# A nanobody against a DUF6894 domain

The target is a DUF6894 domain-containing protein from the Nitrobacteraceae, and the binder is a single-domain antibody, or nanobody.

Target sequence: MPRYYFDLIDGKTVPDVAGQLLRDTGVAIRVADKLARDIYKIRPELRDKDYAISVRDEAGDEVHRADVAASDAMHERD

Starting nanobody: QVQLQESGGGLVQAGGSLRLSCAASGSFEGYTSWTWYRQAPGKQREWVATMDFFGGTKYASSVEGRFTLSRDNAKNTVYLQMNSLKPEDTAVYYCNLDTDDEDYWGQGTQVTVSS

A model of the two together, with the target as the first chain:
Amino acid sequence: MPRYYFDLIDGKTVPDVAGQLLRDTGVAIRVADKLARDIYKIRPELRDKDYAISVRDEAGDEVHRADVAASDAMHERD
Amino acid sequence: QVQLQESGGGLVQAGGSLRLSCAASGSFEGYTSWTWYRQAPGKQREWVATMDFFGGTKYASSVEGRFTLSRDNAKNTVYLQMNSLKPEDTAVYYCNLDTDDEDYWGQGTQVTVSS
Repeated sequence: MPRYYFDLIDGKTVPDVAGQLLRDTGVAIRVADKLARDIYKIRPELRDKDYAISVRDEAGDEVHRADVAASDAMHERD
Repeated sequence: QVQLQESGGGLVQAGGSLRLSCAASGSFEGYTSWTWYRQAPGKQREWVATMDFFGGTKYASSVEGRFTLSRDNAKNTVYLQMNSLKPEDTAVYYCNLDTDDEDYWGQGTQVTVSS
């Protein structure tokens, strides 16, 4: 079962040292998108910044990135 | 399947302290956050506190400064340290574990604060 790491990034990195064992990259994408939404909801001081969740696989490659402010939807929400 | 078990509730006098635990057992995947809720008789369930994946915490204004979340990821357990308890804190306390797909609830633990 592959391991994925979920780092919080805003120019510097808050690394996920332990990671999670997840079935596949599809699950990892859903986790990352939910982590970003959770931060948006409970950490309003981070909404106006460029925070993102970076998903890394065990090879160290970034396989997904989720913006905390739901940046892809920001124009539609505002 | 995931099961959550709360513990640490009980009867305490006003001004006292309790520490609640919520332990997850079974298999779960894709966890995102831990939340405590409470429900007093005849009232709606009330959000108490949340810890996100990165350890960030937020508290309801009624408990901020008195309650503290912590966790032990090796034990799949979250804790709620409750200090300076008031009779208004009397409720059944529920933990919730959120994941990428669905969330899970414990059965609750009773906290009773006497004056």

The site includes a helical stretch of the target that mixes greasy side chains (Val27, Val31, Leu35, Ile39, Ile42) with charged ones (Arg30, Lys34, Asp38). Its strands contribute Phe6, Leu8 and Ile53, and its loops add Asp16, Gln20, Leu22, Arg23 and Arg43.

All structures and outcomes here are computed predictions of the interface, not measurements. Numbering is sequential along each chain and follows no antibody scheme. Every edit is to the binder, and each mutant is built on and compared with the incumbent, the best design so far.

## Tyr31Trp and Ser33Pro

For this binder, Tyr31Trp with Ser33Pro is predicted to hinder binding severely. In CDR1, Tyr31 rests against the target's Gln20 and hydrogen-bonds to it through the backbone, while Ser33 grazes target Asp38. The mutant cannot be placed reliably. A larger ring or proline's restricted backbone could each disturb the loop.

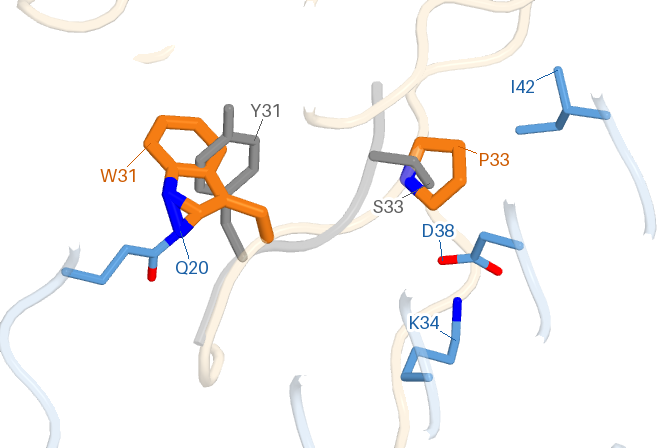
Tyr31Trp and Ser33Pro near target Gln20, Lys34 and Asp38, with old side chains gray, new ones orange and target residues blue. Here and below, any dashes link polar atoms that lie close in one sampled model; the discussion ignores those that don't recur across predictions.

## Gly30Leu and Asp52Gln

Gly30Leu with Asp52Gln falls far below the incumbent in predicted binding. Gly30 in CDR1 makes a backbone hydrogen bond to target Gln20, and Asp52 in CDR2 forms a salt bridge with target Arg43. Leucine adds bulk and glutamine removes the charge, but without a dependable model their effects cannot be traced.

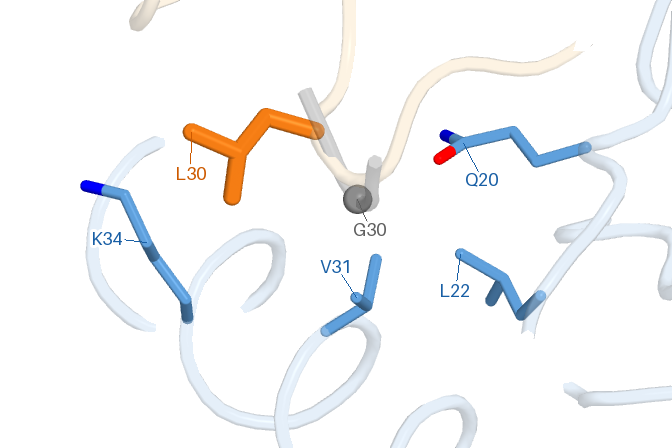
Gly30Leu beside target Gln20, Leu22, Val31 and Lys34.

## Asp52Glu and Phe53Trp

One would expect the Asp52Glu, Phe53Trp mutant to bind much more weakly than the incumbent. Glutamate keeps the charge that pairs with target Arg43 but extends its reach. Phe53, in CDR2, nestles among the target's Phe6, Asp16, Gln20 and Leu35, where tryptophan may be too large. No trustworthy arrangement emerges to test that inference.

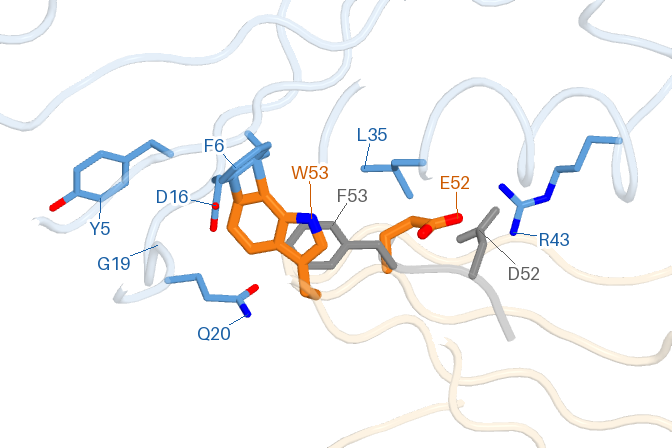
Phe53Trp and Asp52Glu with target Phe6, Asp16, Gln20, Leu35 and Arg43.

## Thr50Leu

In the Thr50Leu mutant, the modelled interaction is weakened. Threonine and leucine at this CDR2 position both lean on target Ile42. Elsewhere, the binder's Asp98 gains packing against target Lys34, and its Phe54 loses touch with target Asp7. These shifts do not clearly explain the decline, but a greasier side chain is not automatically better beside a greasy partner.

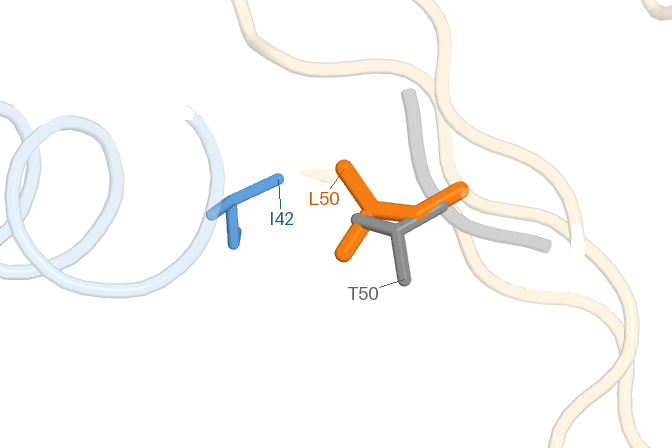
Thr50Leu next to target Ile42.

## Gly30Phe, Ser33Gly and Phe54His

Together, Gly30Phe, Ser33Gly and Phe54His are predicted to hinder binding greatly. Phe54 in CDR2 lies in a largely hydrophobic patch that includes target Phe6, Leu8, Leu35, Ile39 and Ile53, which would plausibly suit polar histidine less well. However, CDR1 also gains a ring and a flexible glycine, and the complex is too uncertain to separate these causes.

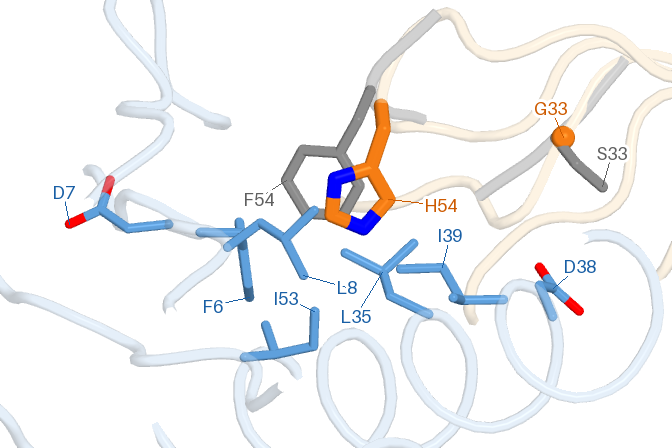
Phe54His and Ser33Gly laid onto the earlier design's pose, near target Phe6, Leu35, Asp38 and Ile39.

## Asp52Met and Gly56Pro

Asp52Met with Gly56Pro underperforms the incumbent in the prediction. Methionine cannot reproduce the salt bridge to target Arg43. Proline constrains CDR2 where Gly56 only brushes the target's Ile42 and Arg43. The mutant's position is unresolved, so either edit may be responsible.

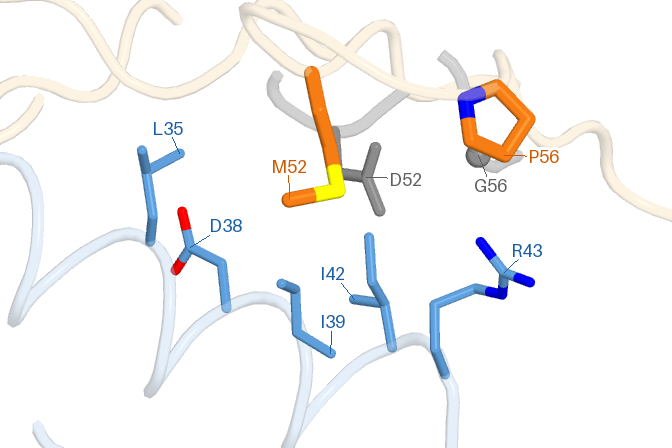
Asp52Met and Gly56Pro near target Ile39, Ile42 and Arg43.

## Phe53Tyr

One would expect Phe53Tyr to bind more tightly than the incumbent. The ring keeps its packing against target Phe6, Asp16, Gln20 and Leu35, and tyrosine adds a hydrogen bond to Asp16. Its hydroxyl appears to suit a spot that is partly greasy and partly polar, although neighboring Phe54 gives up its contact with target Asp7. This mutant becomes the incumbent.

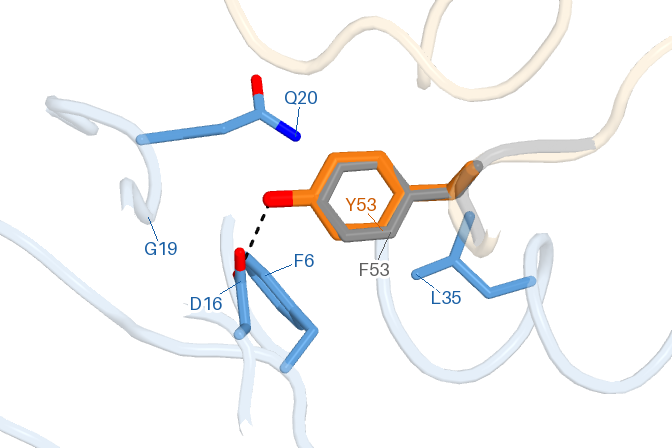
Phe53Tyr among target Phe6, Asp16, Gln20 and Leu35.

## Tyr31Phe, Thr32Ile and Asp100Phe

With Tyr31Phe, Thr32Ile and Asp100Phe, the computed interaction is strengthened. Ile32 in CDR1 retains threonine's contacts with target Lys34 and Leu35 and also reaches Val31. In CDR3, Phe100 surrenders aspartate's salt bridge to target Arg30, but still lies against Arg30 and Val31 and extends to Val27.

The binder's Phe31 keeps the backbone bond to target Gln20 without the former packing, and Gly30 loses its own bond to that residue. Fuller hydrophobic coverage of the helix probably outweighs these losses, though no edit can be credited alone. All three are carried forward.

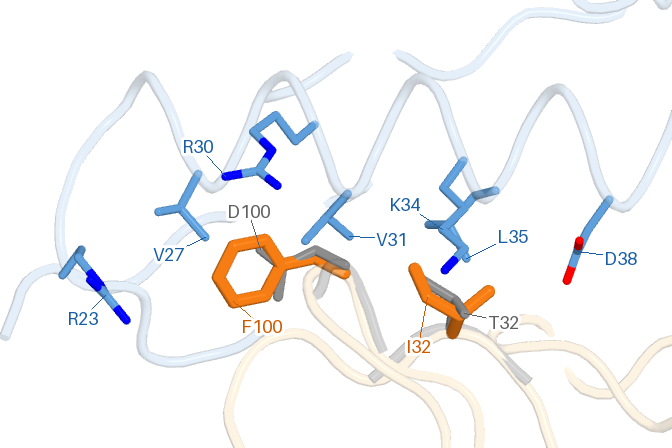
Asp100Phe and Thr32Ile against target Val27, Arg30, Val31, Lys34 and Leu35.

## Phe31Asp and Phe54Ala

For this binder, Phe31Asp with Phe54Ala is predicted to be very damaging. Aspartate introduces a charge where the binder's backbone meets target Gln20. Alanine removes the ring that spans the patch around target Phe6, Leu35 and Ile39. An unfilled patch is a reasonable suspect, but no reliable complex is available to confirm it.

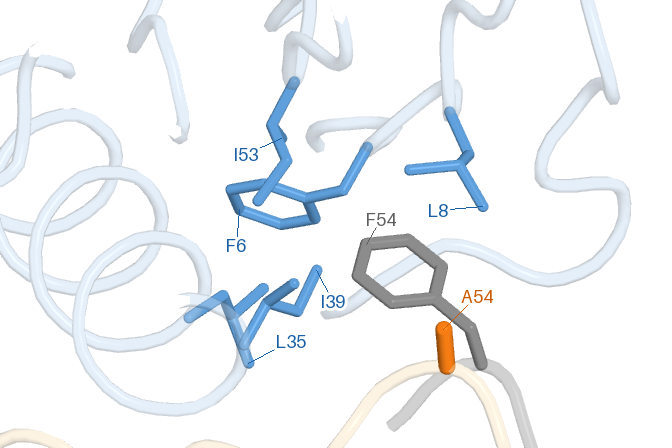
Phe54Ala laid onto the earlier design's pose, with target Phe6, Leu8, Leu35, Ile39 and Ile53.

## Glu29Phe, Asp98Gln and Phe100Gln

The combination of Glu29Phe, Asp98Gln and Phe100Gln trails the incumbent by a wide predicted margin. It removes the charges behind the salt bridges from Glu29 in CDR1 to target Arg23 and from Asp98 in CDR3 to target Lys34. It also replaces the ring covering target Val27 and Val31 with an amide. Any of these could matter, and the mutant finds no convincing placement.

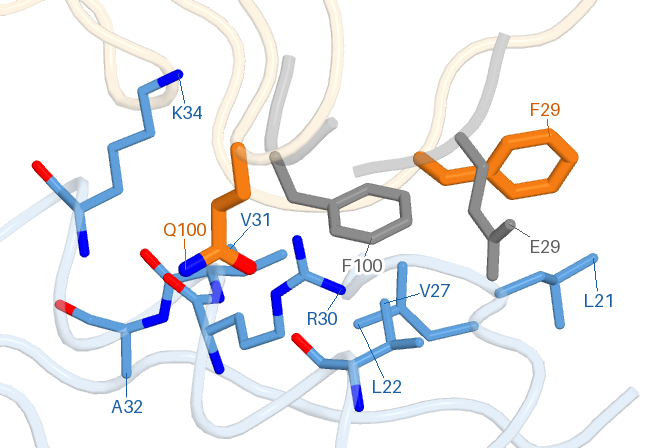
Glu29Phe and Phe100Gln laid onto the earlier design's pose, near target Leu22, Val27, Arg30 and Val31.

## Phe28Ile and Gly56Ala

One would expect the Phe28Ile, Gly56Ala mutant to hold the target more tightly. Alanine's methyl group settles against target Arg43, which glycine only skims. Position 28 in CDR1 makes no consistent target contact with either side chain. The new packing is the visible explanation, but an indirect effect of Ile28 on its loop remains possible. Both edits join the incumbent.

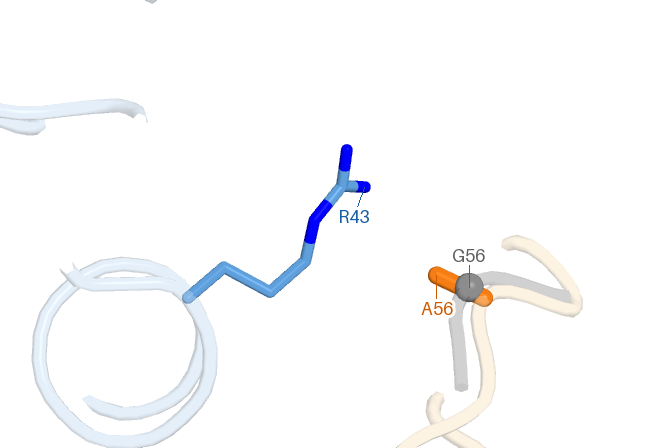
Gly56Ala beside target Arg43.

## Gly30Lys, Phe54Leu and Phe100Ile

With Gly30Lys, Phe54Leu and Phe100Ile, the modelled interaction is greatly weakened. Lys30 reaches target Val27 and Val31 but brings its positive charge close to the target's Arg30. Leu54 leaves phenylalanine's patch for target Leu8, Val14 and Asp16, while Ile100 trades target Val27 and Arg30 for Lys34.

The binder's Glu29 also loses its bonds to target Arg23. New interactions, including a restored bridge from Asp52 to target Arg43, apparently fail to compensate for this broad rearrangement.

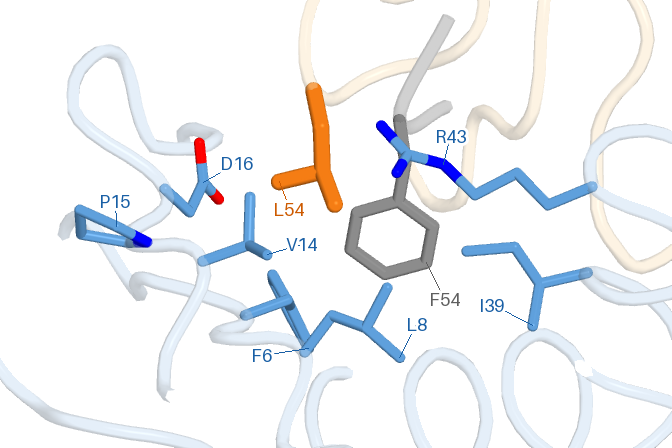
Phe54Leu with target Phe6, Leu8, Val14, Asp16 and Ile39.

## Asp52Asn

For this binder, Asp52Asn is predicted to be roughly neutral. In the incumbent, Asp52 no longer bridges to target Arg43 and merely grazes Ile39, so its charge seems dispensable. Asparagine rests on target Ile42, and the binder's Tyr53 and Lys58 gain hydrogen bonds to the backbone of target Gly19 and Lys41, respectively. These bring no clear advantage, and Asp52 stays.

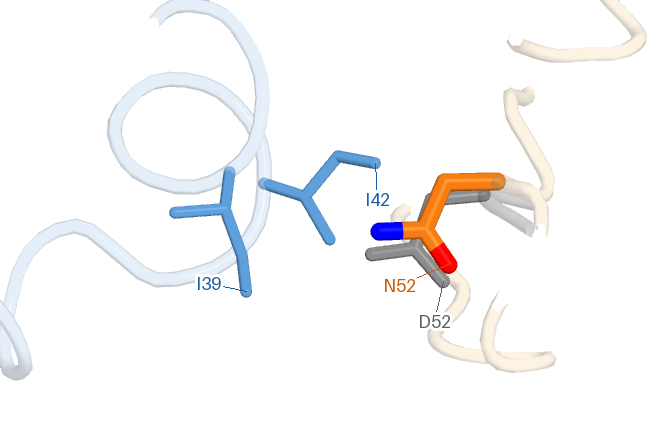
Asp52Asn near target Ile39 and Ile42.

## Glu29Ser and Tyr53Phe

Glu29Ser with Tyr53Phe stands far below the incumbent in predicted binding. Short, neutral serine loses glutamate's salt bridge to target Arg23 and its hydrogen bond to that residue's backbone. Phe53 keeps the ring's packing but cannot hydrogen-bond to target Asp16, and Phe54 slips off target Leu35. The earlier single edit suggests that losing the hydroxyl explains some of the decline, and Ser29 plausibly adds to it.

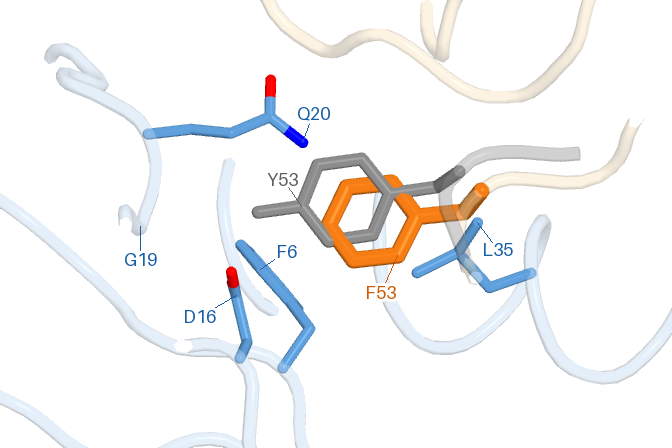
Tyr53Phe among target Phe6, Asp16, Gln20 and Leu35.

## Tyr53Arg and Lys58Ile

One would expect the Tyr53Arg, Lys58Ile mutant to bind far more weakly. Arginine looks well matched: it forms a salt bridge with target Asp16, hydrogen-bonds to Gln20 and still touches Phe6 and Leu35. It lacks tyrosine's packing against Asp16 and Gln20, however.

In CDR2, Ile58 retains lysine's contact with target Ile42 but not the hydrogen bond to its backbone. The binder's Thr99 also loses a backbone bond to target Lys34. A new salt bridge does not guarantee a better interface.

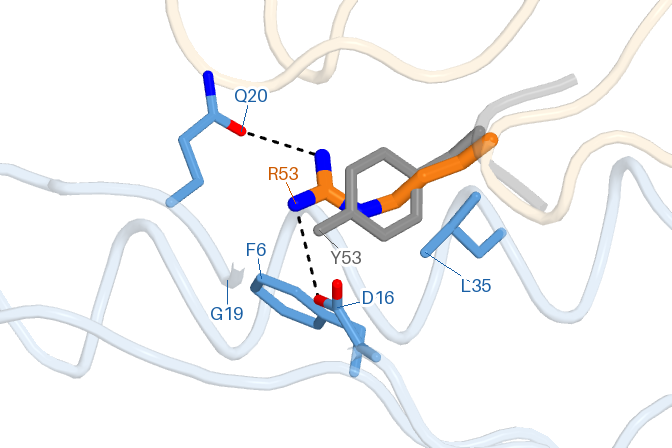
Tyr53Arg with target Phe6, Asp16, Gln20 and Leu35.

## Ile32Met and Phe54Val

In the Ile32Met, Phe54Val mutant, the computed interaction is weakened. Met32 keeps target Leu35 but shifts from Val31 and Lys34 toward Asp38 and Ile39. Val54 meets only target Asp16, abandoning the hydrophobic patch. The binder's Tyr53 loses its hydrogen bond to Asp16, and Glu29 loses its bond to the backbone of target Arg23. As with leucine, a smaller aliphatic residue seems a poor substitute for the ring, although neither is tested alone.

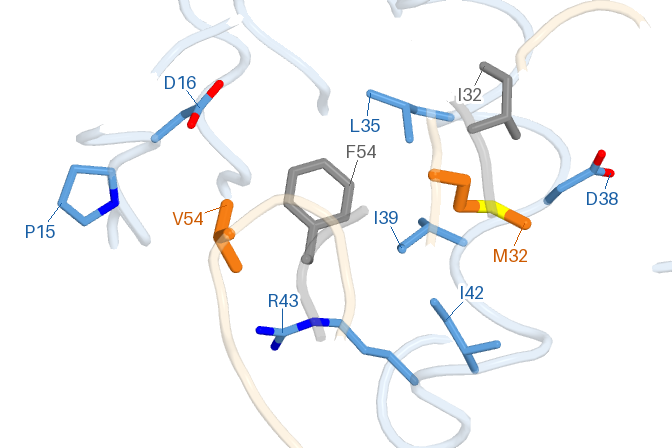
Phe54Val and Ile32Met near target Asp16, Leu35, Asp38 and Ile39.

## Tyr53Asn

For this binder, Tyr53Asn is predicted to hinder binding. Asparagine hydrogen-bonds to target Gln20 and touches Leu35, but it no longer reaches Phe6 or Asp16. The adjacent Phe54 also loses target Leu35. This isolated edit suggests that a small polar group cannot replace tyrosine's combination of surface and reach.

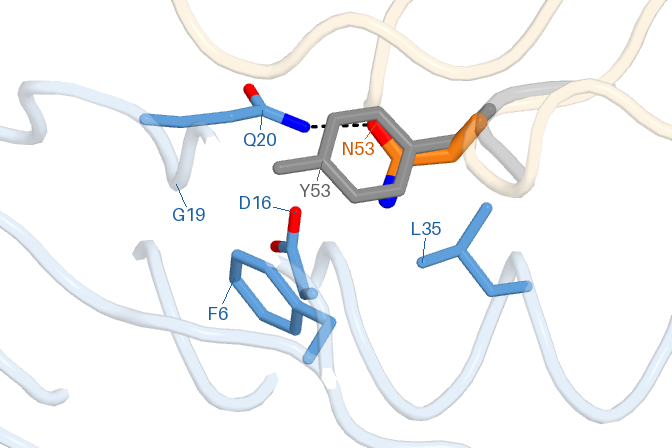
Tyr53Asn beside target Phe6, Asp16, Gln20 and Leu35.

## Tyr53Thr, Phe54Asn and Asp98Trp

Tyr53Thr, Phe54Asn and Asp98Trp together leave predicted binding far short of the incumbent's. Both CDR2 rings give way to small polar groups. Tryptophan removes the charge that sits unfavorably near target Asp38, but with it the salt bridge to Lys34. No dependable structure results, so the separate costs are unknown.

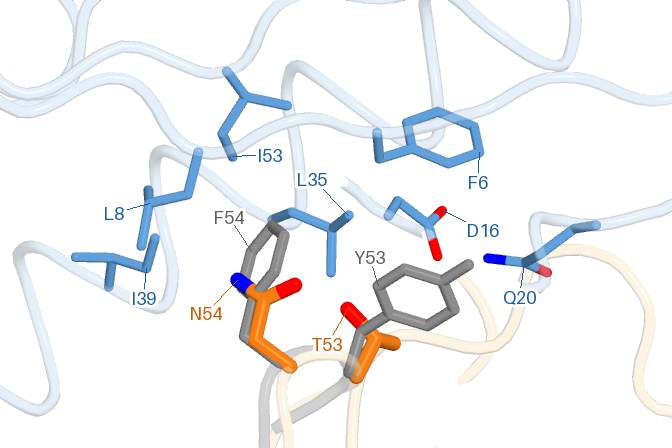
Tyr53Thr and Phe54Asn laid onto the earlier design's pose, near target Phe6, Asp16, Leu35 and Ile39.

## What the target wants from a binder

The best design carries Phe28Ile, Tyr31Phe, Thr32Ile, Phe53Tyr, Gly56Ala and Asp100Phe. Its interface is modelled with confidence, and it is predicted to bind far better than the starting nanobody.

Final nanobody: QVQLQESGGGLVQAGGSLRLSCAASGSIEGFISWTWYRQAPGKQREWVATMDYFGATKYASSVEGRFTLSRDNAKNTVYLQMNSLKPEDTAVYYCNLDTFDEDYWGQGTQVTVSS

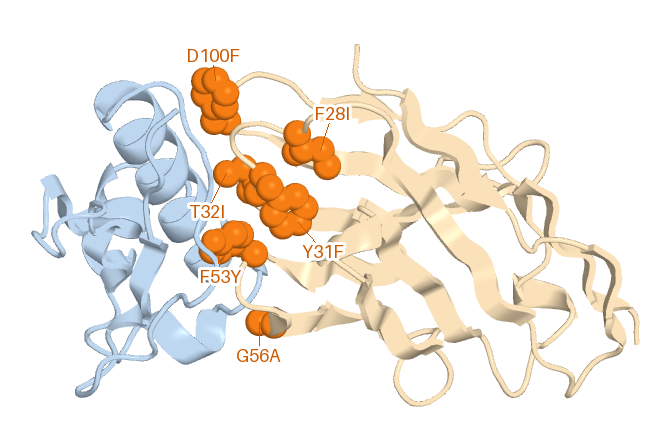
The final complex, with the target pale blue, the binder pale orange and side chains that differ from the start as orange spheres.

The predictions favor adjacent aromatic rings in CDR2. Tyrosine at binder position 53 is the best-supported choice, combining packing with a hydrogen bond to target Asp16. Phe54 covers the target's Phe6, Leu35, Ile39 and Ile53. Every mutant replacing it fares worse, though always alongside other edits.

Along the target's helix, the models favor hydrophobic cover from the binder's Ile32 and Phe100, adopted together with Phe31. They also retain polar anchors: Glu29 to target Arg23, Asp98 to target Lys34, Lys58 to the backbone of target Ile42, and the backbone of Phe31 to target Gln20. Small side chains suffice nearby, with Thr50 on target Ile42 and Ala56 on target Arg43, while binder position 52 accepts aspartate or asparagine.

The predictions argue against leucine at binder position 50 and asparagine at 53. Less directly, because the edits come in combinations, they discourage shrinking Phe54, removing the acidic anchors, enlarging Gly30 or placing proline at 33 or 56.